Refining a minibinder against a PAS domain S-box protein

The target is a PAS domain S-box protein from Flavobacteriaceae bacterium HL-DH10, possibly just one domain of it.

Target sequence: MFQQDQEIFNILLETVSEGVIIADSHQRIMETNTSAETIFGYTKKEFLNKKLNYLTPSNYHTSHSLYLKKLIQIGKRRKLGKALDIFALKKNGTIFPIEVELNPFTIHNKTYVMVVFKDVSEKKRLKKT

Starting design: MPELTEEQERRLRKLYIIYALAKVAYAKMVENGSDPKKVEAVRKLAEQLGEQIAEYLAEVAAQ

The predicted pose of the binder on its target:
């Protein structure tokens, strides 16, 4: 009858100004916000059921997939991309730098990861001297 | 406590996902220096979601 939980969820997704992606324990994408869709150039429909490694440059798929699996397995919040450059791949083929935070959480023995990220292309360009 | 039905598990999963998102939103708004009134509203929402989860678990246990 009431879909207040879904309405609250949608509001919260759009409250975060960074990109948000929620994935399952097999790294399959379940949810995205508008910022994530704009940053990558995918619609929500195009995101769903893709794996997180699809968003990384192809020459780094194996190393990034293994690293992500290890970070998720540890189960701790992790922030990446500030000290060491981390890159992502847009639908149009553009490779761009990101800052990312991985937030794993477990519900009834099923593990999910909430990926919060921002495109730092402009920040890095402005630091050029 | 009896095992959860599929419907109860789906509802509980949805509530926990929303709760997790509210906590992340709060943390990001604090980091970004968002309007204190908006930050407090999200904090209260996270608290209310935690209470809803507890109430739902009690309701399920009373079946």
């Amino acid at each position: 009858m009431f879909q207040q939980d879904q309405e609250i969820f949608n509001i919260l997704l759009e409250t975060v100004s960074e990109g948000v992606i929620i994935a399952d324990s097999h790294q399959r994408i379940m949810e995205t916000n508008t910022s994530a869709e704009t940053i990558f150039g995918y619609t929500k429909k195009e995101f769903l059921n893709k794996k997180l490694n699809y968003l990384t440059p192809s020459n780094y798929h194996t190393s990034h997939s293994l690293y992500l699996k290890k970070l998720i397995q540890i189960g701790k919040r992790r922030k990446l991309g500030k000290a060491l450059d981390i890159f992502a791949l847009k639908k149009n083929g553009t490779i761009f730098p990101i800052e990312v935070e991985l937030n794993p959480f477990t519900i009834h023995n099923k593990t999910y990861v909430m990926v919060v990220f921002k495109d730092v292309s402009e920040k890095k360009r402005l630091k050029k001297t | 406590m009896p095992e959860l039905t599929e419907e109860q598990e789906r509802r509980l999963r949805k509530l926990y996902i929303i709760y997790a998102l509210a906590k992340v939103a709060y943390a990001k708004m604090v980091e970004n220096g968002s309007d204190p009134k908006k930050v407090e509203a999200v904090r209260k929402l996270a608290e209310q979601l935690g209470e809803q989860i507890a109430e739902y678990l009690a309701e399920v246990a009373a079946q």

The 63-residue binder lays its first helix across a target helix and the neighboring strands. Binder Ile17, Ile18 and Leu21 meet a nonpolar surface that includes target Phe9, Leu12, Phe105 and Met114. Binder Arg11, Lys28 and Glu31 form salt bridges with target Asp5, Glu101 and Lys79, respectively. Nothing here is measured: the structures are predictions, and each outcome compares their computed interface scores. Each step makes swaps in the binder and is judged against the working design, the best one so far.

1. The first step is I18L/A25Q. Binder Ile18 rests on target Asp5 and Phe9, while Ala25 grazes target Leu12 and Val16. Predicted affinity decreases sharply, and the pair is dropped. The variant has no reliable placement on the target, and either swap could be responsible.

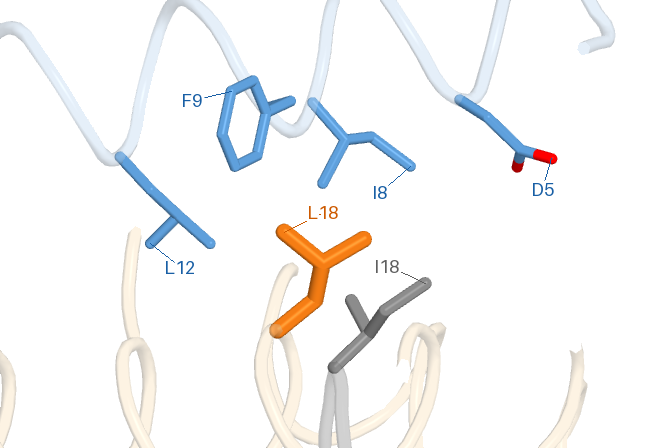
I18L near target Asp5, Ile8, Phe9 and Leu12, with the old side chain gray, the new one orange and target residues blue. Dashes in these pictures mark polar contacts in a single prediction; a bond that most other predictions lack is treated as absent in the text.

2. I18L now comes alone, again altering the contact with target Asp5 and Phe9. It ranks worse, so Ile18 stays. The pose is again uncertain, but since leucine is the same size and similarly nonpolar, isoleucine's shape probably matters here.

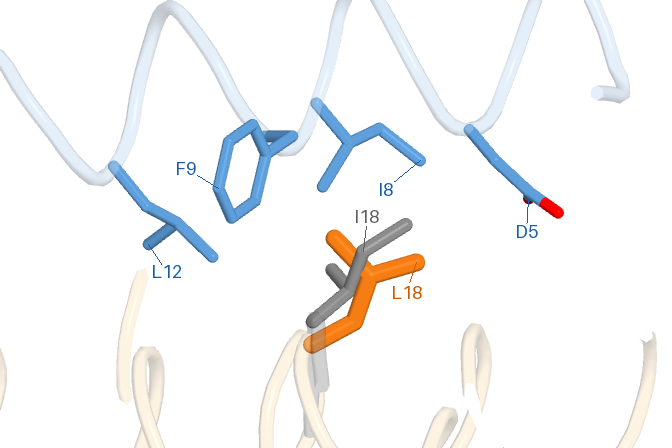
I18L beside target Asp5, Ile8, Phe9 and Leu12.

3. K14E reverses the charge of a lysine that lies against target Asp5 and hydrogen-bonds to target Gln6. Predicted binding is improved, and Glu14 joins the working design. It hydrogen-bonds to the backbone of target Met1, which binder Ile18 now touches too. Securing this end of the target chain may outweigh the lost contacts.

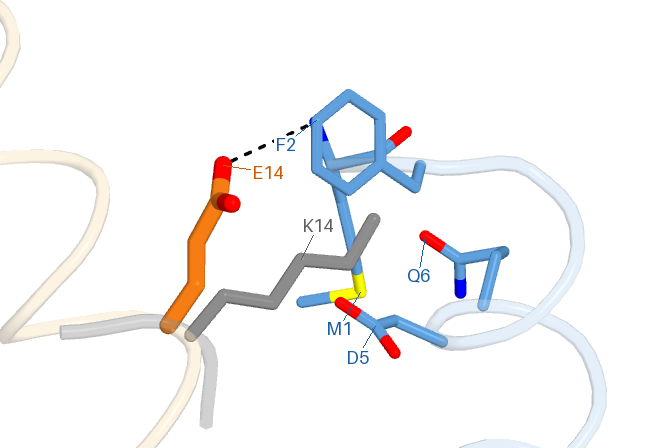
K14E with target Met1, Phe2, Asp5 and Gln6.

4. L21I changes a leucine nestled among target Phe9, Leu12, Leu13 and Met114. The variant is inferior by the score and is set aside. Isoleucine keeps those neighbors, but branching closer to the backbone may shift the helix. Despite some new contacts elsewhere, binder Lys28 leaves target Val116, and binder Glu31 loses its bridge to target Lys79 and nears the like-charged target Glu18.

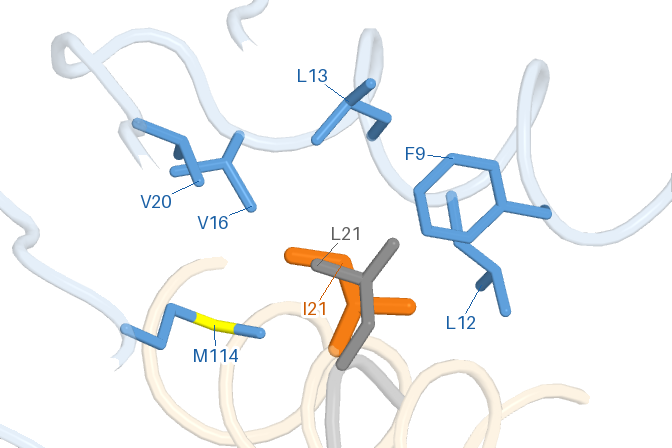
L21I among target Phe9, Leu12, Leu13 and Met114.

5. In R13K/A22K, the outgoing arginine leans on target Ile107 and Tyr112, and the alanine just brushes target Leu12. Predicted binding is greatly reduced, and neither swap is kept. No dependable pose emerges. A long, charged side chain may fit poorly beside target Leu12, though the two effects cannot be separated.

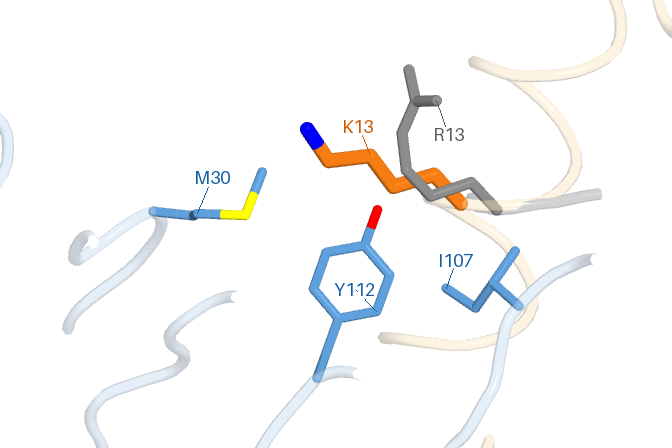
R13K near target Met30, Ile107 and Tyr112.

6. R11H/A25W replaces an arginine that contacts target Phe2 and pairs with target Asp5, along with the alanine near target Leu12 and Val16. It ranks far worse and is discarded. With the pose unresolved, lost charge pairing and crowding by tryptophan are both plausible causes.

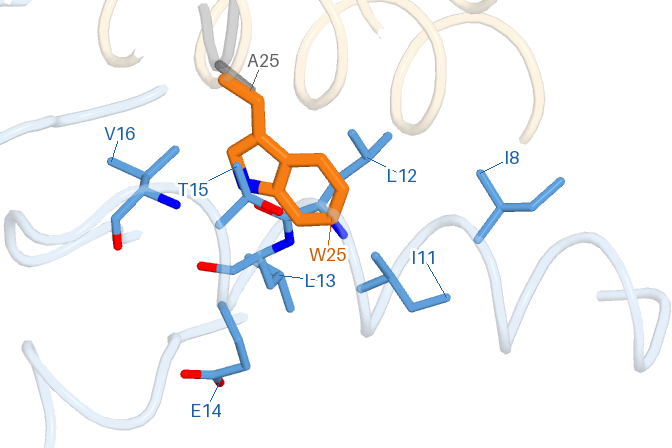
A25W, laid onto the earlier design's pose, near target Leu12, Thr15 and Val16.

7. L21V shortens the side chain held by target Phe9, Leu12, Leu13 and Met114. Predicted affinity decreases, and Leu21 remains. Valine reaches the same residues, so the contacts alone do not explain the loss. Like isoleucine, it branches early and may fill the pocket less snugly.

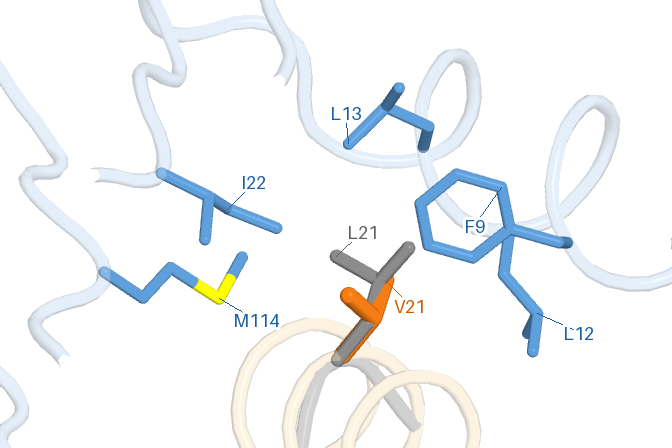
L21V among target Phe9, Leu12, Leu13 and Met114.

8. R11I/L21K alters both the arginine at target Phe2 and Asp5 and the leucine in that pocket. By the score it is far inferior, and it is rejected. Its placement is unreliable. Burying a lysine is likely costly, and isoleucine cannot replace the salt bridge.

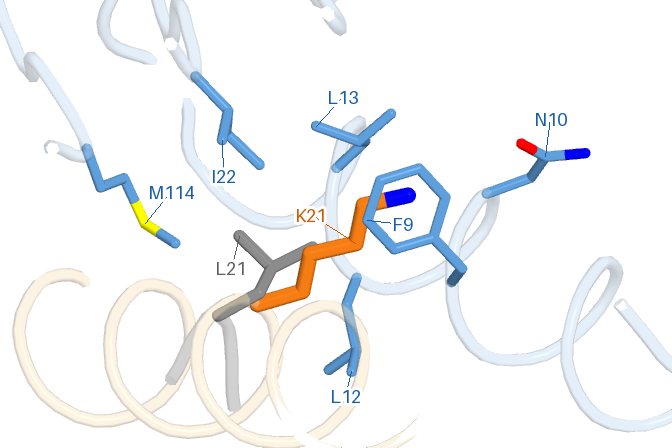
L21K, laid onto the earlier design's pose, among target Phe9, Leu12, Leu13 and Met114.

9. L4I/R11D combines a swap at the loop leucine touching target His108 with charge reversal at the arginine bridging to target Asp5. Predicted affinity decreases steeply, so the working design stands. Ile4 still meets target His108, whereas Asp11 makes no lasting contact. The lost bridge, and perhaps repulsion between the aspartates, is the likelier cause.

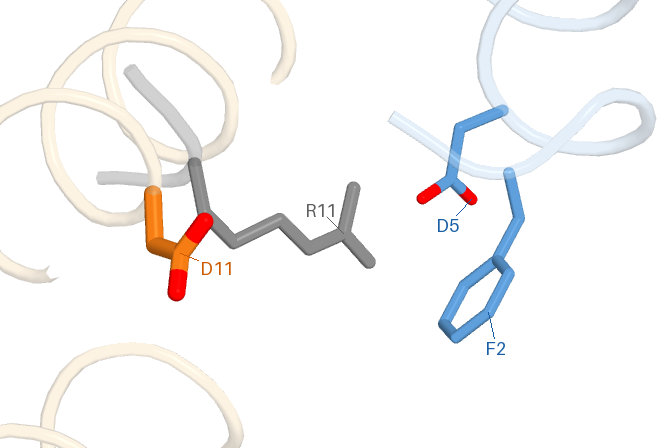
R11D near target Phe2 and Asp5.

10. Next comes L12H/I17L. Binder Leu12 only skims target Ile107, while Ile17 sits against target Phe9 and Phe105. The pair ranks better, and both swaps are carried forward. His12 lies against target His108 and hydrogen-bonds to it, and Leu17 keeps both aromatic partners. The added bond may explain the gain, but neither swap is isolated.

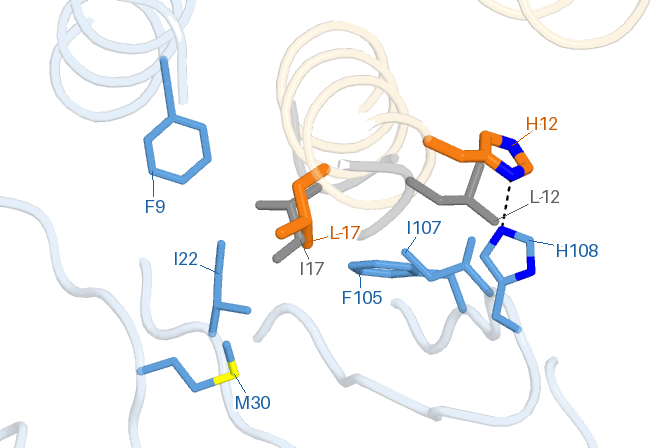
L12H/I17L with target Phe9, Phe105, Ile107 and His108.

11. Y16W/V42A enlarges a tyrosine lying on target Phe105 and Ile107 and trims a second-helix valine touching target Leu12. Predicted binding is much reduced, and both are discarded. Trp16 retains only target Ile107, and Ala42 has no steady partner. Binder Lys28 and Asn32 also lose target Glu18, and binder Leu45 loses target Ile8, suggesting a wider loosening.

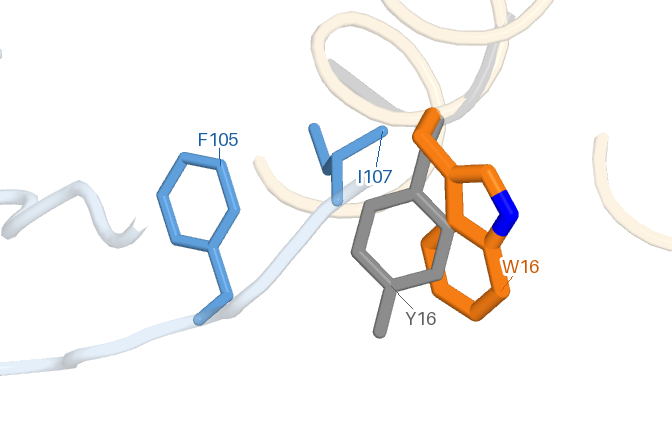
Y16W beside target Phe105 and Ile107.

12. R13Q/A22R changes the residues resting on target Ile107 and Leu12, respectively. The result is far inferior by the score and is not adopted. No trustworthy pose is found. As in step 5, a long cation at position 22 is a suspect, but position 13 changes too.

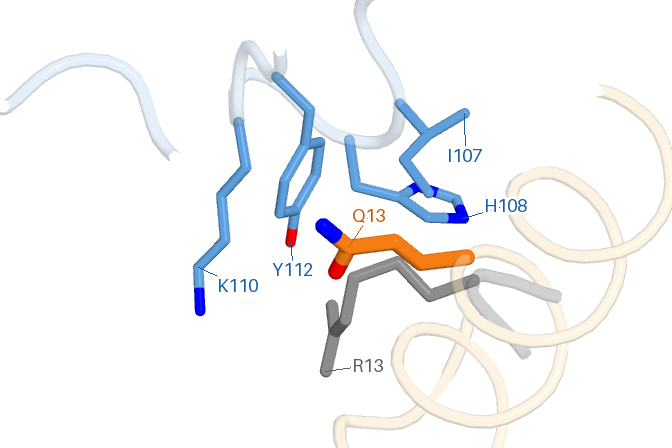
R13Q, laid onto the earlier design's pose, near target Ile107, His108, Lys110 and Tyr112.

13. H12N replaces the histidine that touches and hydrogen-bonds to target His108. Predicted affinity decreases greatly, so His12 stays. Asparagine loses the bond and only grazes target Ile107 and His108. Polarity alone seems insufficient; the ring's reach and surface probably count.

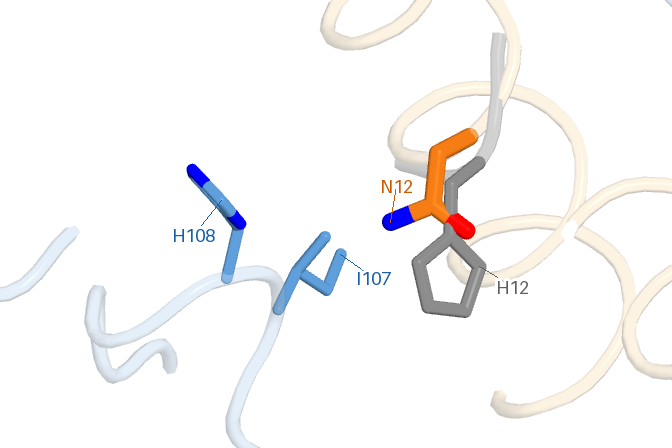
H12N beside target Ile107 and His108.

14. A22Y/E31Y puts tyrosines in place of the alanine against target Leu12 and a glutamate that bridges to target Arg77 and Lys79 while lying near target Glu101. It ranks much worse and is left behind. The binding mode is uncertain, and crowding at position 22 or the loss of the bridges could each contribute.

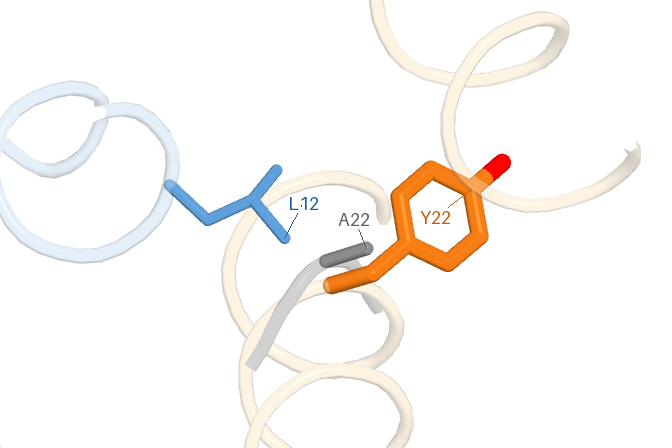
A22Y next to target Leu12.

15. H12E/L21F changes the partner of target His108 and the leucine surrounded by target Phe9, Leu12, Leu13 and Met114. Predicted binding is strongly reduced, and the working design is retained. The variant finds no convincing pose. Glutamate lacks histidine's ring, and phenylalanine may overfill the pocket.

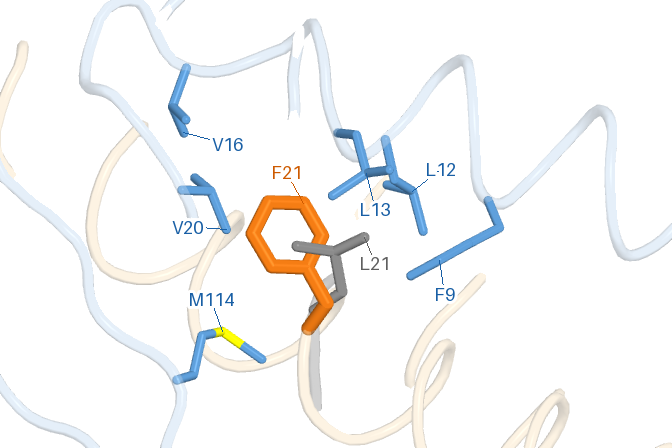
L21F among target Phe9, Leu12, Leu13 and Met114.

16. L4M/R13F replaces the loop leucine on target His108 and the arginine on target Ile107. Predicted affinity increases, and both swaps enter the working design. Phe13 spreads across target Met30, Ile107 and Tyr112, binder Ala20 now reaches target Met114, and Met4 hardly meets target His108. An aromatic ring on this nonpolar patch is the likelier source of the gain, though it is not tested alone.

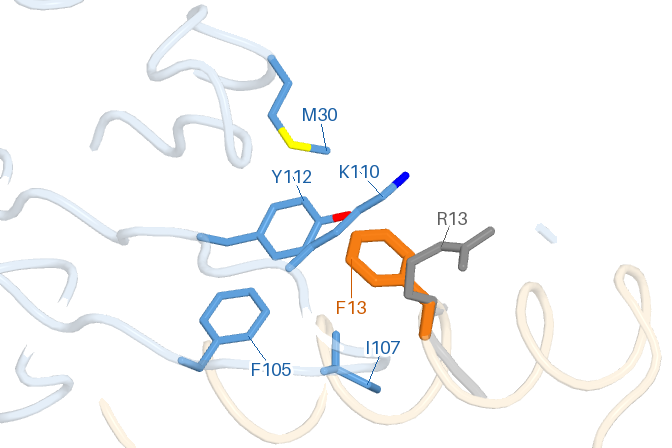
R13F with target Met30, Ile107 and Tyr112.

17. L21Q/N32R alters the pocket leucine and an asparagine that hydrogen-bonds to target Ser17 and Glu18. The pair ranks far worse and is dropped. No pose is credible. Glutamine probably suits the oily pocket poorly, and arginine may disrupt the hydrogen bonds.

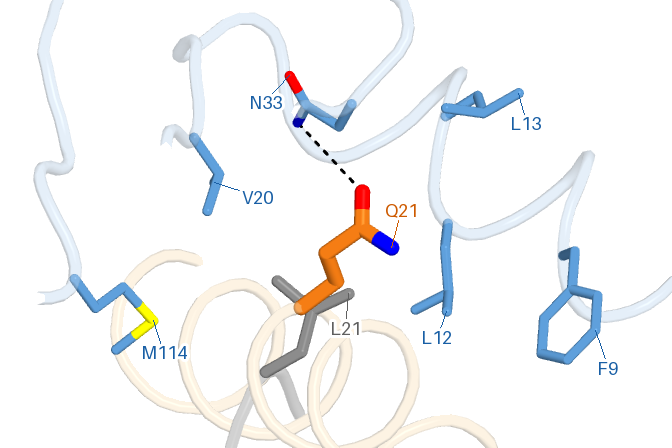
L21Q among target Phe9, Leu12, Leu13 and Met114.

The best design overall carries L4M/L12H/R13F/K14E/I17L. It is far superior to the start by the score, and its interface is predicted with confidence.

Final design: MPEMTEEQERRHFELYLIYALAKVAYAKMVENGSDPKKVEAVRKLAEQLGEQIAEYLAEVAAQ

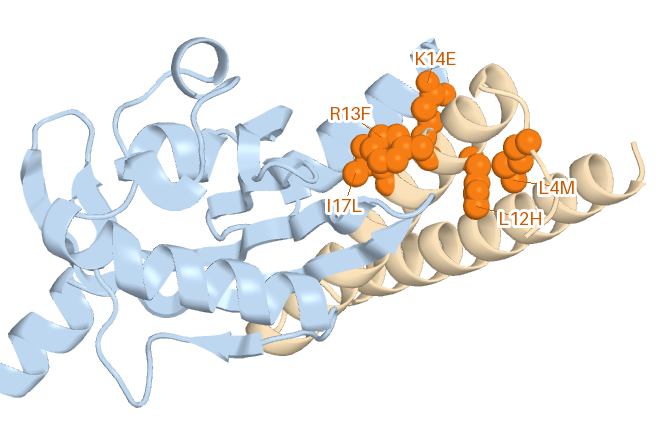
The final complex, with the target pale blue, the binder pale orange and side chains that differ from the start shown as orange spheres.

Against this target, the predictions favor a closely fitted nonpolar core. Leucine suits binder position 21, among target Phe9, Leu12, Leu13 and Met114, and isoleucine suits position 18. Even conservative swaps at these two positions lower predicted affinity. Binder Leu17 and Tyr16 cover target Phe105, and an aromatic residue at position 13 appears to suit target Met30, Ile107 and Tyr112.

Around that core, the predictions favor specific polar partners: histidine at binder position 12 for target His108, and glutamate at 14 for the backbone of target Met1, a contact that may depend on where the target chain begins. Binder Arg11, Lys28 and Glu31 supply salt bridges, and Asn32 supplies hydrogen bonds. The modelled results argue against larger side chains at binder positions 22 and 25, polar or bulky ones at 21, and the removal of Arg11, although these warnings all rest on paired swaps.